The target is a YgiT-type zinc finger domain-containing protein from Ignavibacteria, or possibly one domain of it. The binder is a nanobody, numbered sequentially along its chain rather than by an antibody scheme.

Target sequence: MECLKCYNDMYLHYVELKIEREDYNLELKKIPGYVCTECKETYIEEDEMSKIFETVEGLDKNINNIKQKKL

Starting nanobody: QVQLQESGGGLVQSGGSLRLSCAASRNILDFTHFGWYRQAPGNQRELVASINSEDGTHYVDSVKGRFTISRDIAENTVYLQMNSLNPEDTAVYYCKGLIRYGSVSIEYWGKGTQVTVSS

Folding the sequences together gives this model.
Amino acid sequence: MECLKCYNDMYLHYVELKIEREDYNLELKKIPGYVCTECKETYIEEDEMSKIFETVEGLDKNINNIKQKKL
Amino acid sequence: QVQLQESGGGLVQSGGSLRLSCAASRNILDFTHFGWYRQAPGNQRELVASINSEDGTHYVDSVKGRFTISRDIAENTVYLQMNSLNPEDTAVYYCKGLIRYGSVSIEYWGKGTQVTVSS
Repeated sequence: MECLKCYNDMYLHYVELKIEREDYNLELKKIPGYVCTECKETYIEEDEMSKIFETVEGLDKNINNIKQKKL
Repeated sequence: QVQLQESGGGLVQSGGSLRLSCAASRNILDFTHFGWYRQAPGNQRELVASINSEDGTHYVDSVKGRFTISRDIAENTVYLQMNSLNPEDTAVYYCKGLIRYGSVSIEYWGKGTQVTVSS
């Protein structure tokens, strides 16, 4: 499949995703994604991102609960 | 939840025209790029045309001058106008959209619409 930005081939590879949140930063390594051979644009399929977002929601919830017990 | 829904496929005679539509469940201005891809039996899915957020377009050589990608913000829809169709254009056509998220883009696919061009 071709890249939508530069139209060269993309290939399945591991990518790094950094997510900045109010209370923490999350760095996910070796996430399956498509990488353009030329421009290095990185795409992650919706299904994989959905799982990542569920994880972030859970973490946010747990951190909020921790903060409510303190003091 | 983001969904892309293609429509407008069907059976058409060689030399005919079809217009495909890709309706988005989210504002199309949230997408950085849209593309139409196609997959014929036994082949890999291949790019046909793309459009970016500045209405810049790209076409593969086999469809240049025959196909036109466009978007209509008011209808929240991306189109592929296909003219002068020939049997080699027979394929399932897929809409793809990209939304940027940090250093990556999230790719969304429609389920596809069949285009069949008879000789």

The target's site spans loop residues near the N-terminus (M1, E2, L4, K5, Y7), strand residues (E16 to I19, Y34, E41 to E45) and helix residues (E46, M49, F53). Every structure and binding effect here is computed, not measured. All mutations are in the binder, and each mutant is made from and compared with the running best, initially the starting nanobody.

## Mutant 1

Problem: What does S50F/H58Y do in CDR2?

Solution: It is far inferior by the score and is dropped. Binder S50 grazed target L4 and Y7, while H58 rested against Y7. The mutant cannot be placed reliably, so crowding by the larger side chains is only a guess.

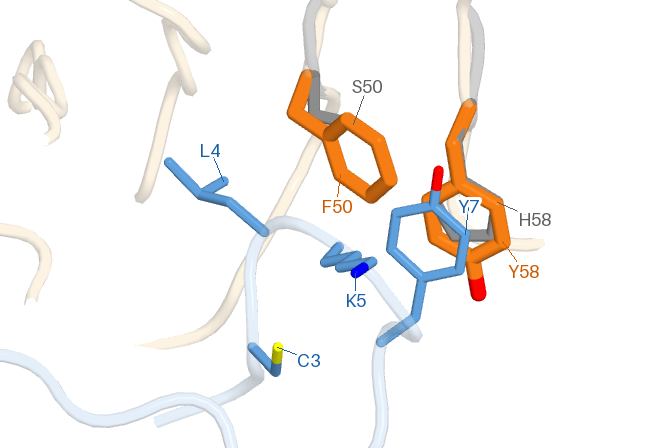
S50F/H58Y laid onto the earlier pose near target L4 and Y7, with old side chains gray, new ones orange and target residues blue. The close-ups each come from a single predicted structure, whose polar contacts are dashed; some don't hold up in repeat predictions, and the text doesn't count them.

## Mutant 2

Problem: How does G102S/S103E fare in CDR3?

Solution: It is expected to help and becomes the running best. Binder G102 had no stable contact, and S103 only brushed target E16 and T42. Both new residues hydrogen-bond to the backbone of target K18, and E103 also lies against L17. This may anchor the loop, though neither mutation is tested alone. Elsewhere, binder S50 gains a hydrogen bond to target Y7, while Y37 and L47 lose theirs to target E2.

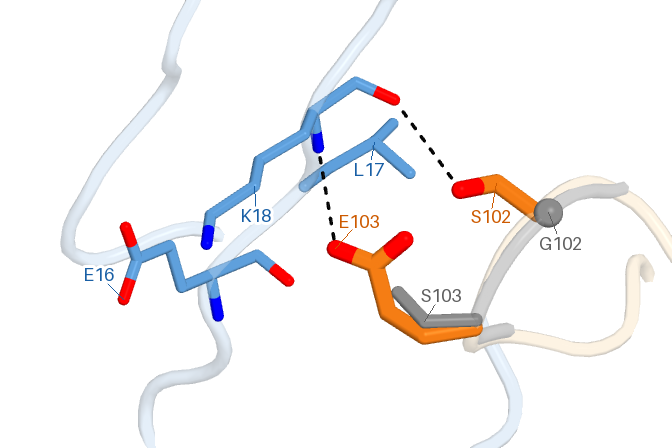
G102S/S103E with target E16, L17 and K18.

## Mutant 3

Problem: What follows from R100N/Y101I in CDR3?

Solution: The pair is expected to hurt greatly and is discarded. Binder R100 formed a salt bridge with target E41, which neutral asparagine cannot replace. Y101 covered a hydrophobic patch of target L17, I19, M49 and F53, where isoleucine reaches only M49. Either loss could contribute.

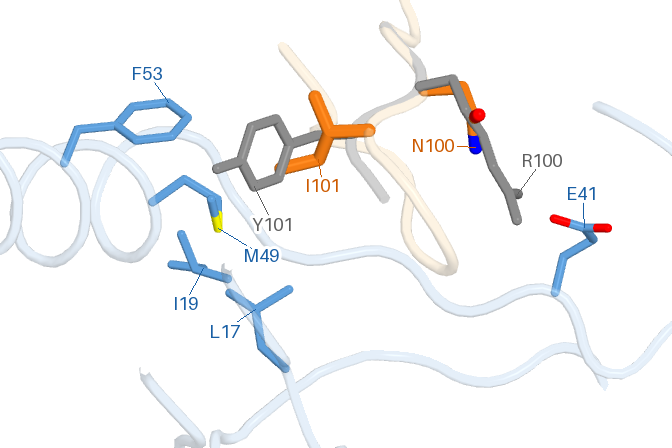
R100N/Y101I with target L17, I19, E41, M49 and F53.

## Mutant 4

Problem: And R100N/Y101F?

Solution: This mutant is inferior by the score and is not kept. The salt bridge to target E41 disappears again, but binder F101 covers the same patch as tyrosine. Only position 101 differs from mutant 3, so the milder setback suggests that an aromatic ring suits this patch better than a branched chain.

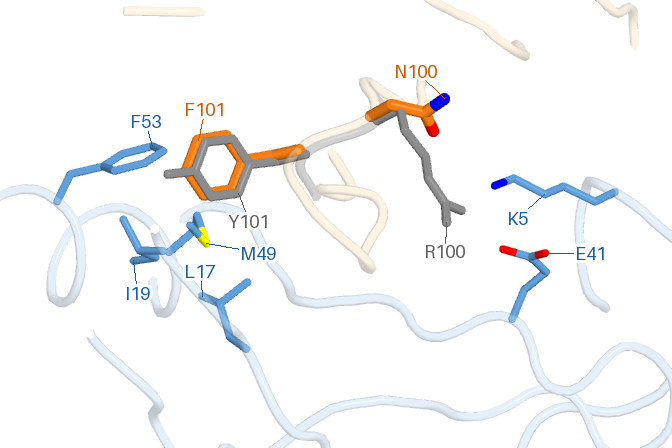
R100N/Y101F with target K5, L17, I19, E41, M49 and F53.

## Mutant 5

Problem: What happens with L98H alone in CDR3?

Solution: It is expected to hurt badly, and leucine stays. Both residues touch target L4 and Y43, so the contacts do not explain the drop. Perhaps a polar ring is poorly accommodated between these hydrophobic neighbors.

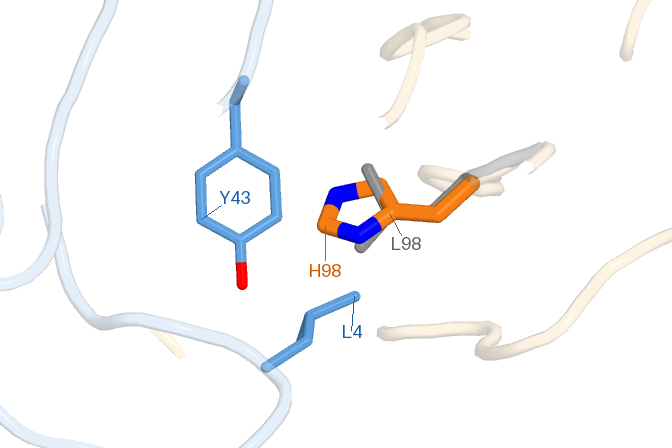
L98H with target L4 and Y43.

## Mutant 6

Problem: Does S105R in CDR3 change anything?

Solution: The score is about level, and serine stays. Like serine, arginine touches target Y43 and forms backbone-to-backbone hydrogen bonds with T42 and I44. It adds a salt bridge to target E41, perhaps of little value because binder R100 already pairs with that residue.

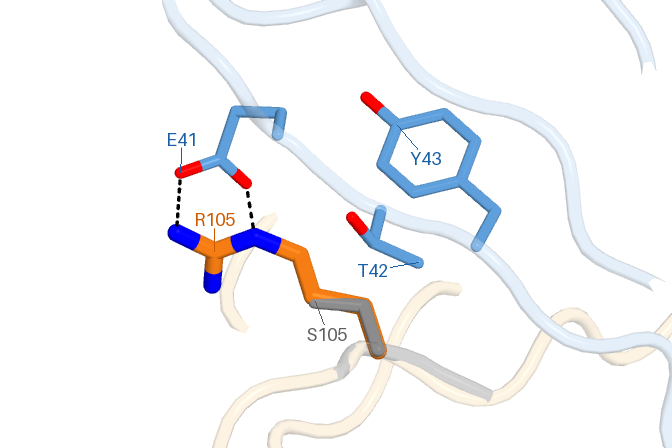
S105R with target E41, T42 and Y43.

## Mutant 7

Problem: How does the CDR3 pair L98E/Y101V compare?

Solution: It is far inferior by the score and is set aside. No dependable binding arrangement emerges. Plausibly, a charge is unwelcome where leucine met target L4 and Y43, and valine is too short for the patch that tyrosine covered.

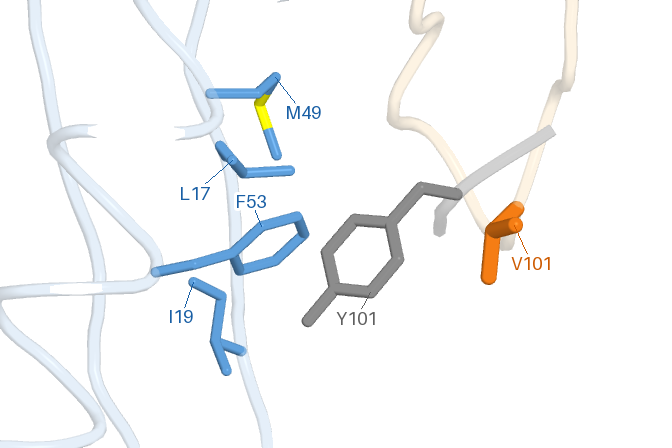
Y101V laid onto the earlier pose near target L17, I19, M49 and F53.

## Mutant 8

Problem: What comes of V104I/S105K in CDR3?

Solution: Heavy harm is expected, so neither mutation is kept. Binder V104 nestled against target L17, T42 and I44, next to the backbone pairing made by S105. The mutant's placement is uncertain. Since arginine was tolerated at 105, a tight fit at 104 is the likelier explanation, though untested.

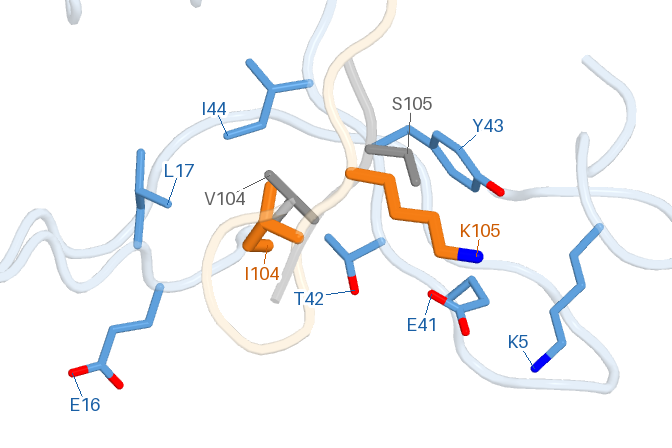
V104I/S105K with target L17 and E41 to I44.

## Mutant 9

Problem: What about S50L/E107Y, spanning CDR2 and CDR3?

Solution: By the score it is much inferior, and it is dropped. Leucine cannot make the side-chain hydrogen bond from binder S50 to target Y7. Tyrosine replaces a glutamate that touched target Y43 and sat near the like-charged E45. With no trustworthy model of the complex, the cause remains open.

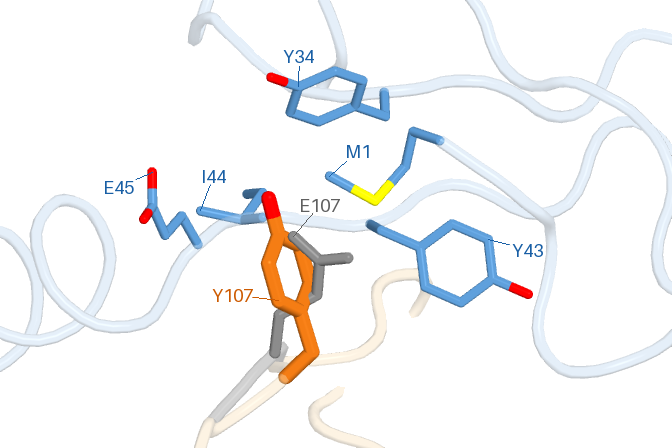
E107Y with target M1, Y34 and Y43 to E45.

## Mutant 10

Problem: What is the effect of G35A/S105W, in CDR1 and CDR3?

Solution: It is superior by the score and becomes the running best. Alanine's methyl group meets target L4, which glycine scarcely reached. Tryptophan keeps serine's backbone bonds and spreads its ring across target K5, E41 and Y43. Binder E103 also gains a backbone hydrogen bond to target T42. Fuller packing may explain the gain, but the credit cannot be divided here.

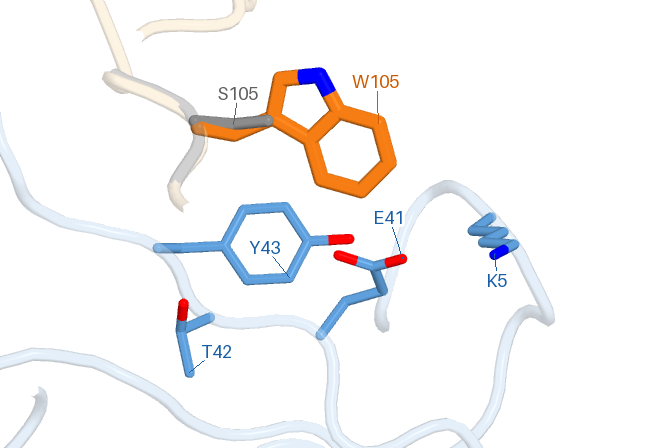
S105W with target K5, E41, T42 and Y43.

## Mutant 11

Problem: Where does L98K/Y101L in CDR3 lead?

Solution: It is expected to hurt severely and is discarded. The complex cannot be modelled with confidence. As in mutant 7, a charge replaces the leucine facing target L4 and Y43, and binder position 101 loses its ring. Either could be responsible.

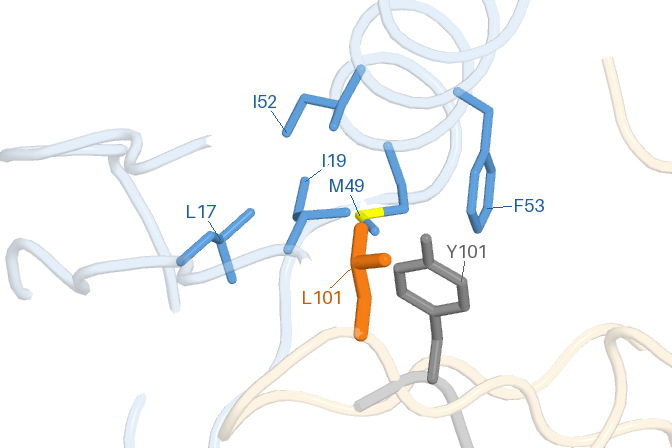
Y101L with target L17, I19, M49, I52 and F53.

## Mutant 12

Problem: What if S102G/W105S restores two original CDR3 residues?

Solution: Little change is expected, and the running best stands. Glycine gives up the hydrogen bond to target K18. Serine loses contact with target K5 and E41 but keeps the backbone pairing. Binder A35 and E103 remain, hinting that they matter more to the earlier gains than their partners do.

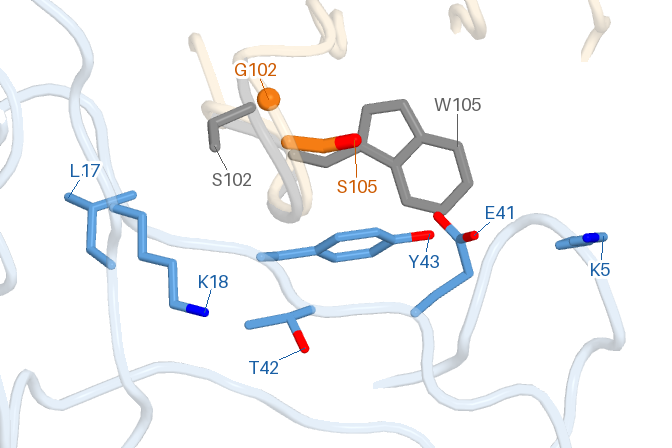
S102G/W105S with target K5, L17, K18 and E41 to Y43.

## Mutant 13

Problem: How does E107M alone fare in CDR3?

Solution: It is expected to help and is carried forward as the running best. Glutamate put a negative charge near target E45. Methionine removes it and lies against target M1, Y34, Y43 and E45, keeping the backbone bonds to I44 and E46. Binder W109 also gains a hydrogen bond to target E45. Relieved repulsion and added packing probably both contribute.

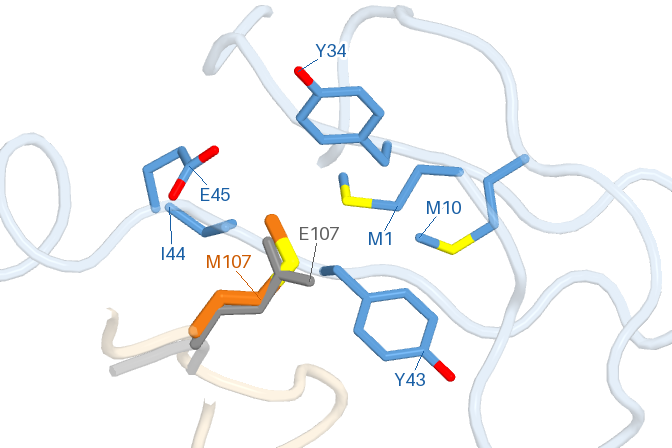
E107M with target M1, Y34 and Y43 to E45.

## Mutant 14

Problem: What does S50P/E103D do, in CDR2 and CDR3?

Solution: The score hardly moves, and the pair is not adopted. Proline trades the hydrogen bond to target Y7 for nonpolar contact. The shorter aspartate no longer reaches target L17 or K18 but retains the backbone bond to T42. The lost interactions appear dispensable, unless the mutations offset each other.

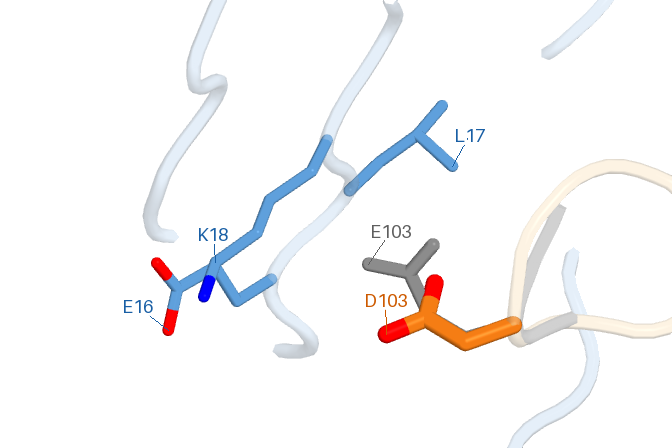
E103D with target E16, L17 and K18.

## Mutant 15

Problem: What about S102Y in CDR3?

Solution: It is roughly equal by the score, so serine stays. The hydrogen bond to target K18 gives way to one with the E20 backbone, and the ring leans on target I19 and E20. This position seems to accept small and large residues alike.

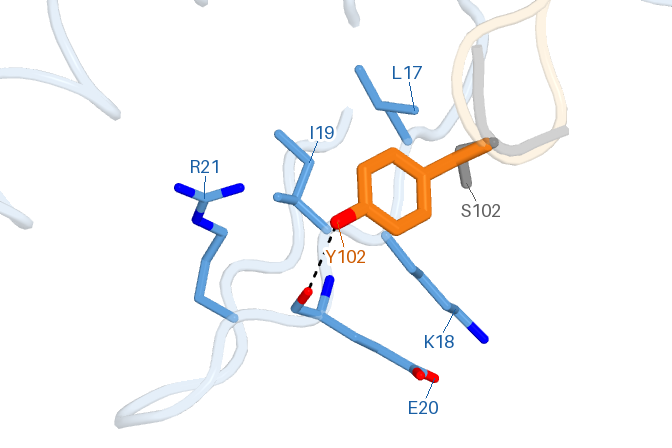
S102Y with target L17 to R21.

## Mutant 16

Problem: How does K96V/I106K compare in CDR3?

Solution: This pair is far inferior by the score and is dropped. Binder K96 only skimmed target M1 and L4, and valine makes no lasting contact. I106 sat against target E46, M49 and F53, whereas lysine touches only M49. Charge on this largely hydrophobic helix face is the likelier problem, though it is not isolated.

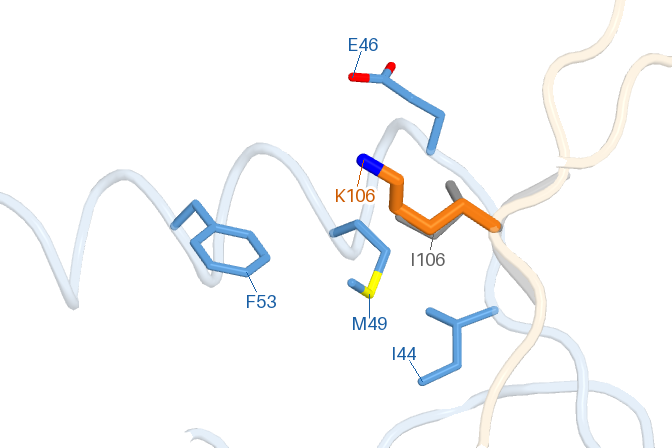
I106K with target I44, E46, M49 and F53.

## Mutant 17

Problem: What results from R100H/W105L in CDR3?

Solution: No clear change is expected, and the running best is retained. Histidine loses the salt bridge to target E41. Leucine keeps the backbone pairing and touches target E41 and Y43, but not K5. Binder H33 gains a hydrogen bond to the backbone of target L4. The salt bridge therefore seems inessential, at least here.

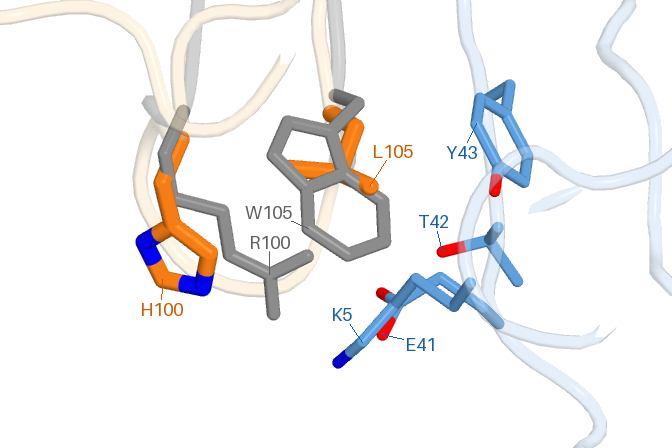
R100H/W105L with target K5, E41, T42 and Y43.

## Mutant 18

Problem: What is the effect of R100M/M107F in CDR3?

Solution: It is expected to hurt and is not kept. Binder M100 cannot form the salt bridge to target E41. F107 retains the contacts of M107 and adds target I44, yet binder E103 loses its hold on target L17, K18 and T42. The bulkier ring may shift the loop, but either mutation could be the cause.

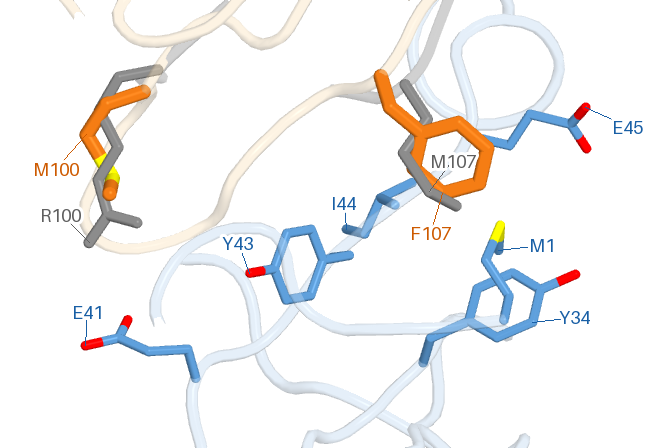
R100M/M107F with target M1, Y34, E41 and Y43 to E45.

## Mutant 19

Problem: How does Y101R/M107T fare in CDR3?

Solution: The score marks it as far inferior, and it is discarded. Arginine touches only target F53 of the patch that tyrosine covered. Threonine keeps the backbone bonds but no longer reaches target M1, Y34 or Y43, and binder E103 again loses its contacts. Reduced hydrophobic cover at both sites is a plausible reason.

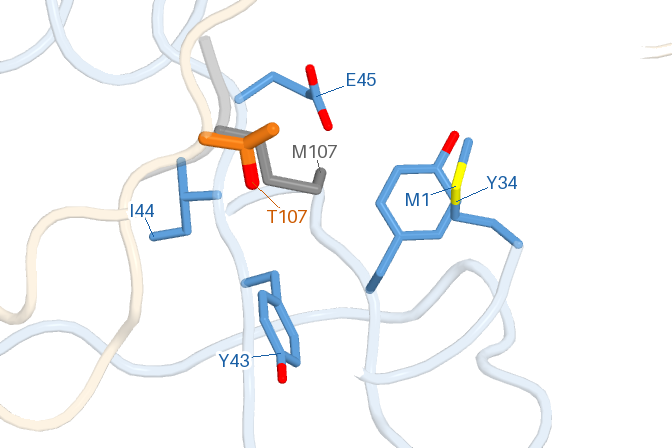
M107T with target M1, Y34 and Y43 to E45.

## What this target wants

The overall best is mutant 13, which carries G35A/G102S/S103E/S105W/E107M. It is far superior to the start by the score, and its interface is predicted with confidence.

Final nanobody: QVQLQESGGGLVQSGGSLRLSCAASRNILDFTHFAWYRQAPGNQRELVASINSEDGTHYVDSVKGRFTISRDIAENTVYLQMNSLNPEDTAVYYCKGLIRYSEVWIMYWGKGTQVTVSS

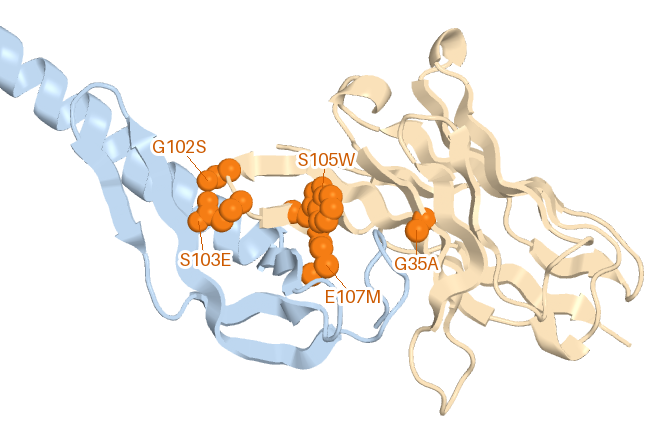
The final complex, with the target pale blue, the binder pale orange and side chains that differ from the start as orange spheres.

The predictions favor a CDR3 that pairs its backbone with target T42, I44 and E46 through binder positions 105 and 107, flanked by hydrophobic side chains. They favor leucine at 98 against target L4 and Y43, an aromatic ring at 101 over target L17, I19, M49 and F53, and flexible, uncharged methionine at 107 beside target E45. Binder V104, I106, A35 and E103 also look worth keeping, although they were only changed in pairs.

Binder positions 102 and 105 tolerate varied side chains, and the salt bridge from R100 appears optional in at least one setting. The predictions argue against polar or charged residues at 98, non-aromatic residues at 101 and a negative charge at 107. More tentatively, they disfavor charge at 106 and extra bulk at 50 or 104.